How does a binder grip a surface where greasy side chains sit beside acids, hydroxyls and exposed backbone? It has to cover the nonpolar parts while giving buried polar groups something in return for the water they lose. Our site lies on the putative chloroplastic GTP diphosphokinase RSH1 from Pentapetalae, and our binder is a nanobody.

The target, possibly a single domain: MSSREFVDTITRDLLGSRVFVFTPGGEIKHLPKGATVIDYAYMIHTEIGNKMVAAKVNGNLVSPLHVLANAEVVEIITYNIVY

The starting nanobody: QVQLQESGGGLVQAGGSLRLSCAASGNISNIVRMGWYRQAPGKERELVASILSLGITNYADSVKGRFTISRDNAKNTVYLQMNSLKPEDTAVYYCAAIKLTGLGDDPLGFERKDYWGQGTQVTVSS

Backbone model:
Amino acid sequence: MSSREFVDTITRDLLGSRVFVFTPGGEIKHLPKGATVIDYAYMIHTEIGNKMVAAKVNGNLVSPLHVLANAEVVEIITYNIVY
Amino acid sequence: QVQLQESGGGLVQAGGSLRLSCAASGNISNIVRMGWYRQAPGKERELVASILSLGITNYADSVKGRFTISRDNAKNTVYLQMNSLKPEDTAVYYCAAIKLTGLGDDPLGFERKDYWGQGTQVTVSS
């Protein structure tokens, strides 16, 4: 397997196996494909997952079971703090 | 409506290993997180390890590299493999699960329900 073929294979697998989203501040976060909003909240921090009361994706309220898609802007709203 | 049954605790020498199991039964739909907490005498309960539905894991710093959480989805069971045990790991270990309920079309209508096992004692002798 050539170096180029190896790089192409790894790139294809990463793009097919992961999704990326943005924080409201523009930071990029990566998750496994199929990850939901509640998965994202717990990945950020256990307390954020435990305290989440709402979430917005691209400005719209979504279910905690909303499956994330590439390039979405994800806001996690907790009792006192937006994340 | 979710029951968590822990097993695998006991007495072990320092440097030894134990494997804890937690079987979930009842209405197990929409369990989004399972994990292990521990409480030593005179201390607050602390998170040891957690696992999400897609296999994303998280560990307390004090157990990283020694403990491994895993899940058998077919059996609705999570495991905690505890290696290189230290006397400081002595505690009651609790299985916990978080289930989401109220999941209709209303994105604000959900509730989070916490379920806990009875606890299993792990004692590590020096």
């Amino acid at each position: 397997m050539s170096s180029r073929e190896f790089v192409d294979t790894i790139t294809r697998d990463l793009l097919g196996s992961r999704v990326f989203v943005f924080t409201p501040g523009g930071e990029i976060k990566h998750l496994p494909k199929g990850a939901t909003v509640i998965d994202y909240a717990y990945m950020i921090h256990t307390e954020i997952g435990n305290k989440m009361v709402a979430a917005k994706v691209n400005g719209n309220l979504v279910s905690p079971l909303h499956v994330l898609a590439n390039a979405e802007v994800v806001e996690i709203i907790t009792y006192n703090i937006v994340y | 409506q979710v029951q968590l049954q822990e097993s695998g605790g006991g007495l072990v020498q320092a440097g030894g290993s134990l494997r804890l199991s937690c079987a979930a039964s009842g209405n197990i739909s929409n369990i989004v997180r399972m994990g292990w907490y521990r409480q030593a005498p005179g201390k607050e309960r602390e998170l040891v390890a957690s696992i999400l539905s897609l296999g994303i894991t998280n560990y307390a710093d004090s157990v990283k590299g020694r403990f491994t959480i895993s899940r058998d989805n077919a059996k609705n069971t999570v495991y905690l493999q505890m290696n290189s045990l230290k006397p400081e790991d002595t505690a009651v270990y609790y299985c916990a699960a978080i289930k989401l309920t109220g999941l209709g079309d209303d994105p604000l209508g959900f509730e989070r329900k916490d379920y806990w096992g009875q606890g299993t004692q792990v004692t590590v002798s020096s």

Every structure and binding effect here is a computed guess, presumably reasonable but never measured. Numbering is sequential along each chain, not an antibody scheme. Each candidate is made from, and compared with, the best design so far, the parent.

We begin with R33N and I98D, which are computed to be unfavorable. Both positions still touch target Y42, but the shorter asparagine in CDR1 loses arginine's hydrogen bond to target T46. An acid beside that tyrosine ring may also be costly.

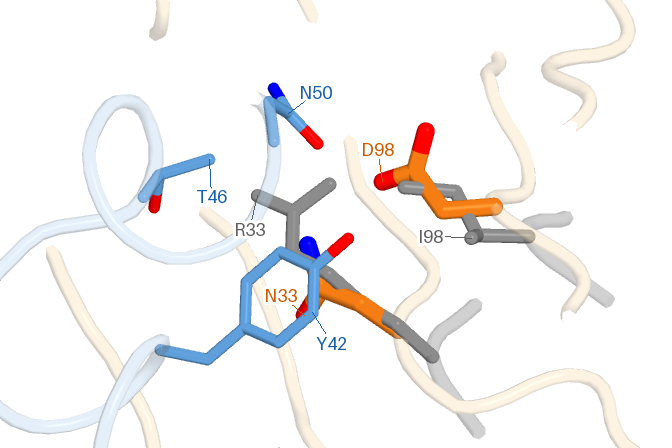
R33N and I98D near target Y42, T46 and N50, with old side chains gray, new ones orange and target residues blue. Here and below, any dashes link polar atoms that lie close in one sampled model; the text follows the consensus of the predictions, so the two can differ.

With S53R, I98Y and D114Q, the modelled interface deteriorates. In CDR2, R53 gains a salt bridge to target D39 and a hydrogen bond to target G34's backbone. In CDR3, Y98 stays against target Y42 and Q114 finds no steady partner. Losses elsewhere may outweigh the gains: binder R33 no longer bonds to target T46, and binder L103 leaves target P64 and L65.

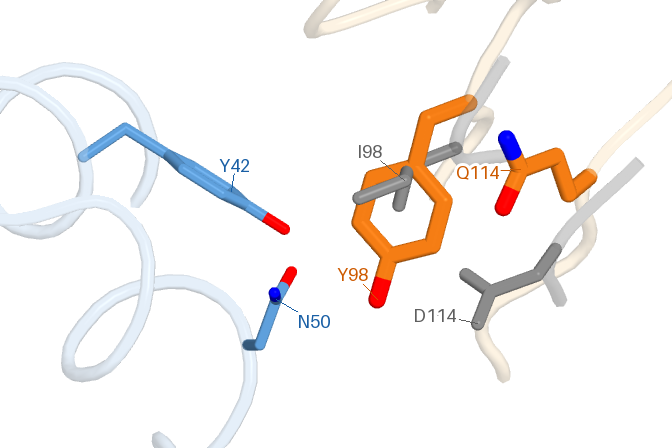
I98Y and D114Q with target Y42 and N50.

L103E with P107L, both in CDR3, gives a poorer predicted binder. The parent's L103 covers target P64 and L65, and its P107 covers target L61 and V62. The candidate cannot be placed reliably; perhaps a charge suits this nonpolar loop badly.

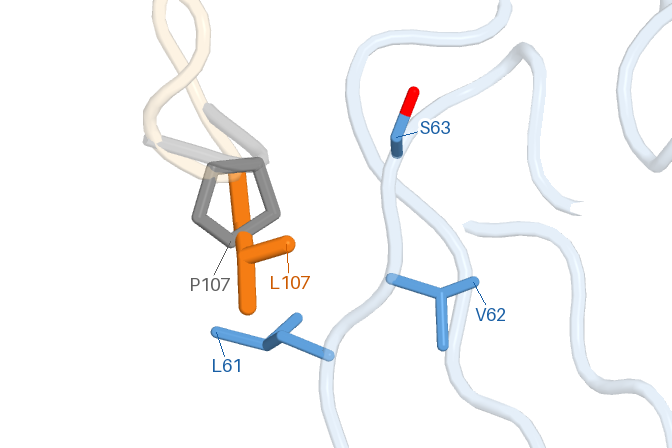
P107L beside target L61, V62 and S63.

N30S and P107Y are predicted to weaken binding greatly, leaving the pose uncertain. Binder N30, in CDR1, only grazes target L65, so suspicion falls on exchanging a compact, loop-stiffening proline for bulky tyrosine.

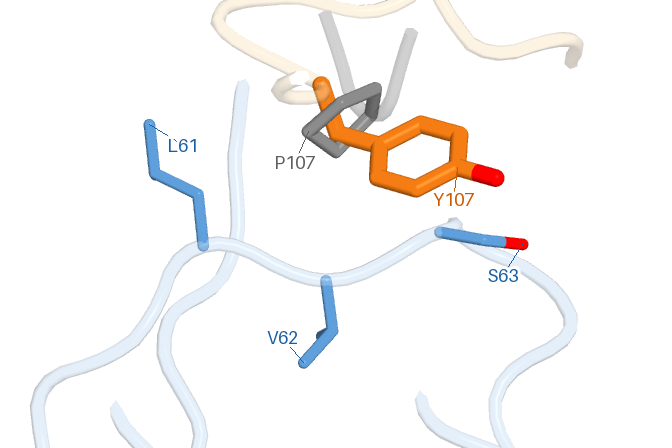
P107Y beside target L61, V62 and S63.

P107L with R112F is predicted to be harmful. Leucine keeps proline's partners, but phenylalanine, now against target I38, cannot reproduce the hydrogen bonds from CDR3's R112 to the backbone of target N50 and M52. New backbone pairing with target V53 apparently does not compensate.

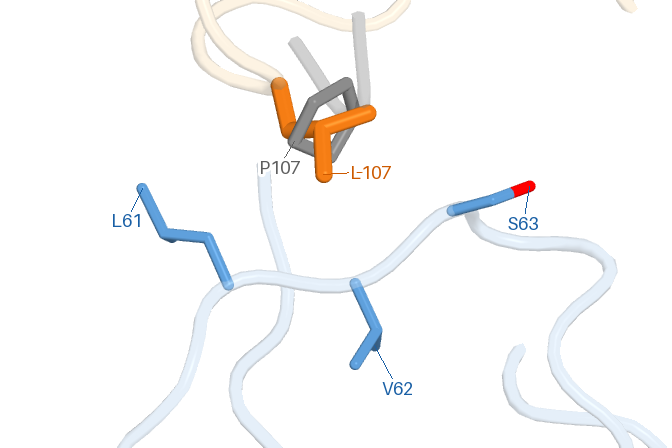
P107L with target residues L61 to S63.

Now take L54V and N58D, in CDR2: the modelled interface improves. Leucine lies against target G34 and A35, whereas the smaller valine meets A35 and D39, possibly a snugger fit. Binder position 58 only brushes target T46 either way. Both replacements enter the parent.

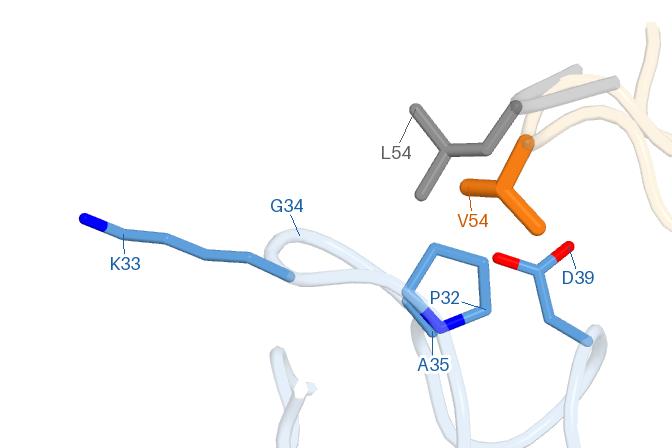
L54V among target P32, G34, A35 and D39.

D58H, P107Y and R112D together are computed to be strongly unfavorable, and no dependable pose emerges. Binder D58 has little contact to lose, so likelier causes are the missing proline and an aspartate side chain that cannot donate arginine's hydrogen bonds.

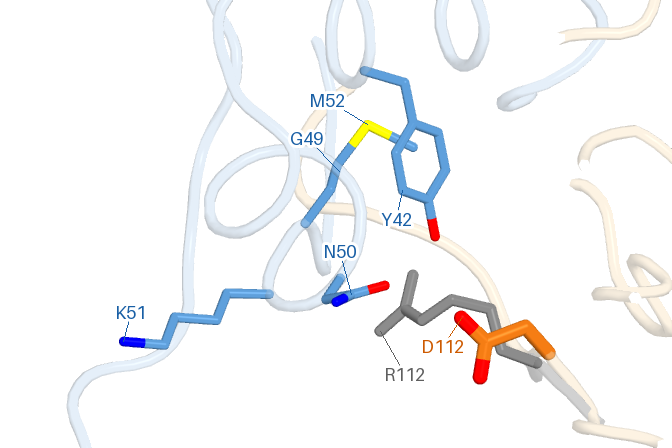
R112D laid onto the parent's pose, near target Y42, G49, N50 and M52.

L52R with I98L makes a much poorer predicted binder, whose placement is unresolved. In the parent, CDR2's L52 rests on target D39 and Y42, and binder I98 also meets that tyrosine. Arginine might complement the acid, but may be too long here.

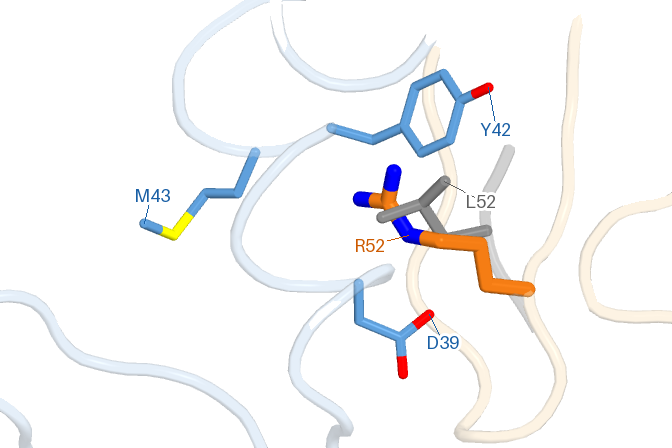
L52R with target D39, Y42 and M43.

L52T with G102L is predicted to strengthen binding. Threonine keeps contact with target Y42 and offers target D39 a hydrogen bond, which leucine cannot. In CDR3, L102 reaches target P64 and L65, where glycine has no steady contact. Meanwhile, binder D58 takes over from R33 in bonding to target T46. Either replacement could be responsible, and both carry forward.

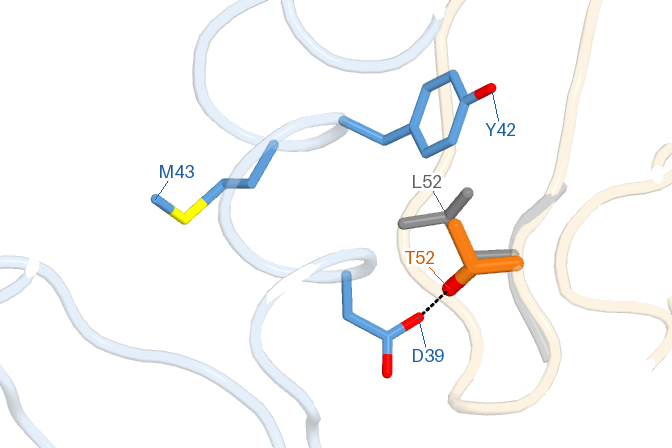
L52T with target D39, Y42 and M43.

Under L100S and R112I, the modelled interface deteriorates sharply, with no trustworthy pose. The parent's L100, in CDR3, covers target I38, P64 and L65, while its R112 bonds to target N50's backbone. We have plausibly mismatched both spots, making a greasy contact polar and a polar contact greasy.

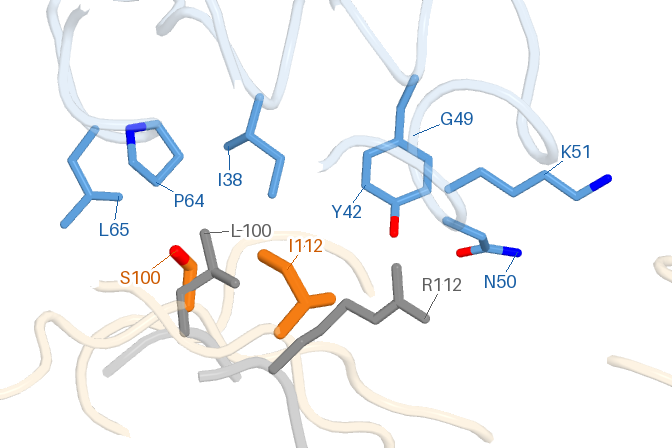
L100S and R112I among target I38, N50, P64 and L65.

I56L and D58Y, in CDR2, are computed to be unfavorable. Leucine retains target P32 and D39 but misses L31 and M43, suggesting that isoleucine's branching matters. Tyrosine gives up aspartate's hydrogen bond to target T46.

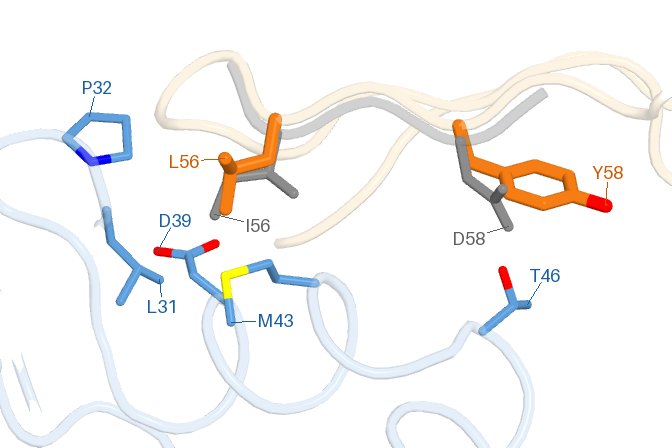
I56L and D58Y with target L31, P32, D39, M43 and T46.

I98D with D114R is predicted to be helpful, and this candidate becomes the parent. The contacts do not explain why: binder D98 only skims target Y42, and binder R114 hardly reaches target N50. Notice that I98D appears in our first, unfavorable candidate too, with a different companion and parent.

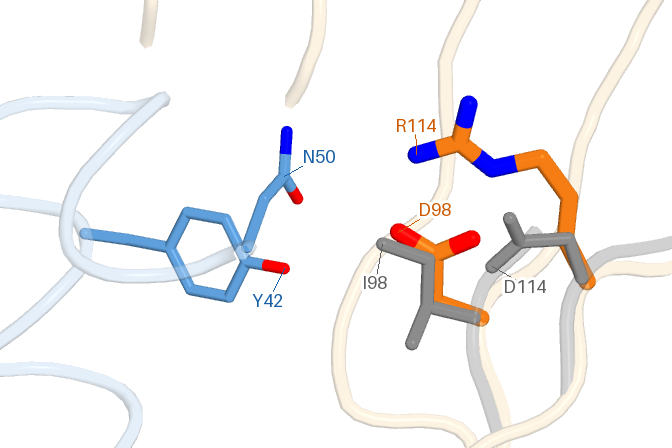
I98D and D114R near target Y42 and N50.

R33W and L100G are predicted to be very harmful, and the binder's position becomes unclear. Glycine removes the side chain covering target P64 and L65, while tryptophan may crowd target Y42, where arginine fits.

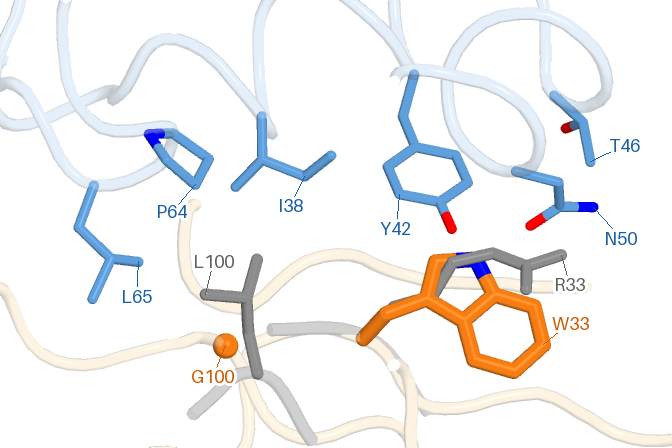
R33W and L100G laid onto the parent's pose, near target Y42, T46, P64 and L65.

Combining R33N, S53R and T101I yields a far poorer predicted binder. Binder N33 stays on target Y42, and binder R53 bonds to target G34's backbone and pairs with target D39. That acid loses its hydrogen bond from binder T52, perhaps through competition. CDR3 position 101 has no lasting contact before or after, so the size of the drop is hard to explain.

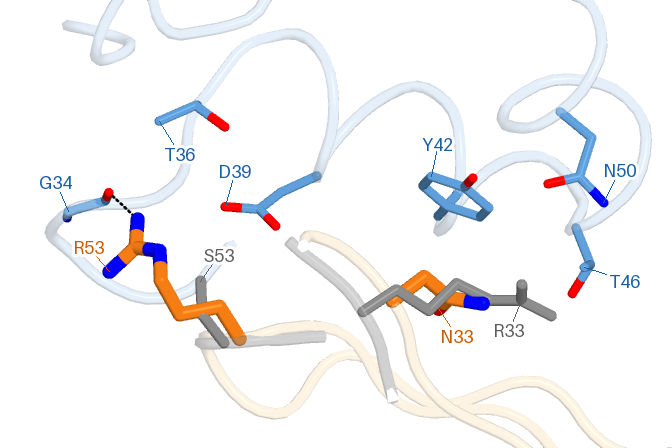
R33N and S53R with target G34, D39, Y42 and T46.

Combining R33N, S53R and R112N yields a better predicted binder, and all three are kept. Binder N33 holds target Y42, while binder R53 merely grazes target D39, leaving the threonine's bond intact. The old R112 bonds to the backbone of target G49, N50 and M52; asparagine bonds to target Y42 and G49's backbone, and through its own backbone to N50. Binder L47 and S50 also engage target T46. The contrast with the previous candidate could reflect gaining N112, retaining T101, or both.

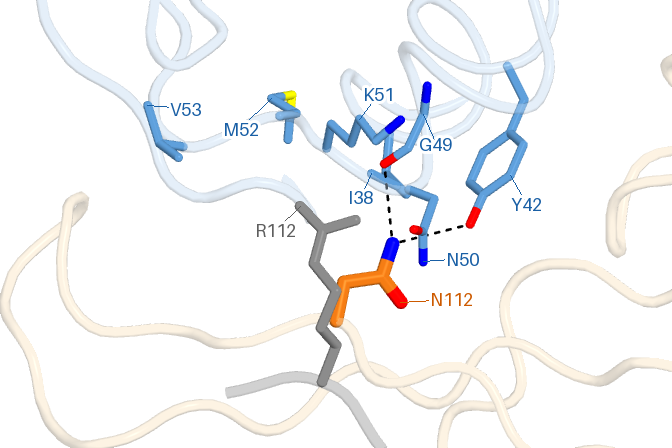
R112N among target Y42, G49, N50 and M52.

L108Y and R114N, in CDR3, are predicted to weaken binding substantially. Leucine sits on target A54 and L61; tyrosine meets L61 and V62 instead, the pose shifts, and binder P107 loses those same residues, perhaps displaced by the ring. Asparagine also forfeits the salt bridge that the parent's R114 now makes with target E47.

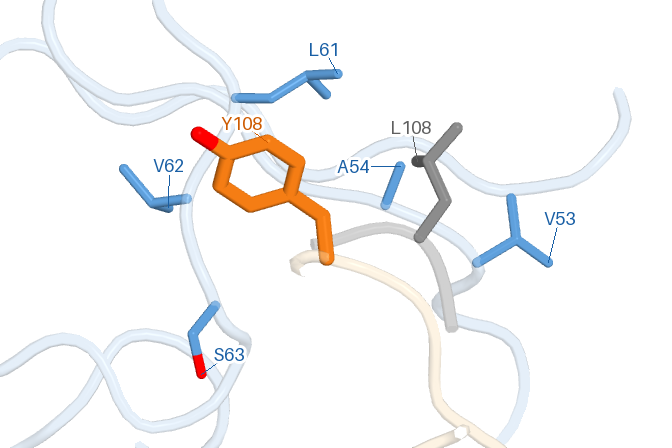
L108Y near target V53, A54, L61 and V62.

The best design overall therefore carries R33N, L52T, S53R, L54V, N58D, I98D, G102L, R112N and D114R. It is a far better predicted binder than the start, with a confidently modelled interface.

Its sequence: QVQLQESGGGLVQAGGSLRLSCAASGNISNIVNMGWYRQAPGKERELVASITRVGITDYADSVKGRFTISRDNAKNTVYLQMNSLKPEDTAVYYCAADKLTLLGDDPLGFENKRYWGQGTQVTVSS

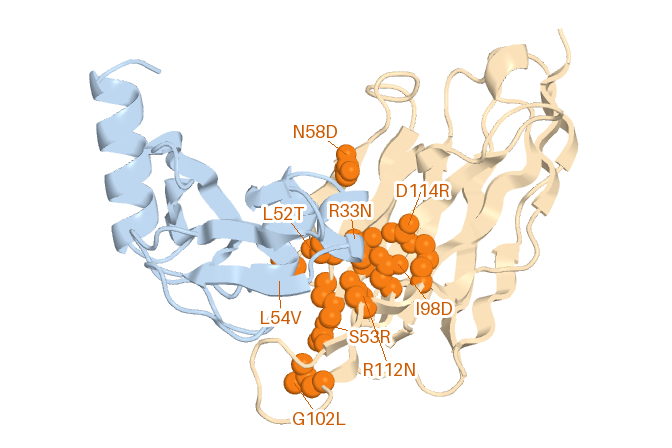
The final complex, target pale blue and binder pale orange, with side chains that differ from the start as orange spheres.

So what does this target want? Replacements always come in groups here, so individual preferences remain inferences. The predictions favor a nonpolar CDR3 face: leucines at 100 and 102 over target P64 and L65, proline at 107 and leucine at 108 around target L61, and phenylalanine at 110 against target M52 to A54. They also favor binder V32 against target I38 and Y42, and branched binder V54 and I56 near target A35 and P32, respectively.

Along the target's helical stretch, they favor matched polar partners: binder T52 for target D39, binder S50 and D58 for target T46, binder D98 and N112 for target Y42, and binder Y37 and R114 for target E47. Binder position 112 appears to need a hydrogen-bond donor for the backbone around target G49 and N50.

They argue against bulky newcomers at binder positions 52, 58, 107 and 108, against stripping away L100, and against a greasy or acidic side chain at 112. Even a new salt bridge can accompany a poorer predicted binder when existing contacts are lost along the way.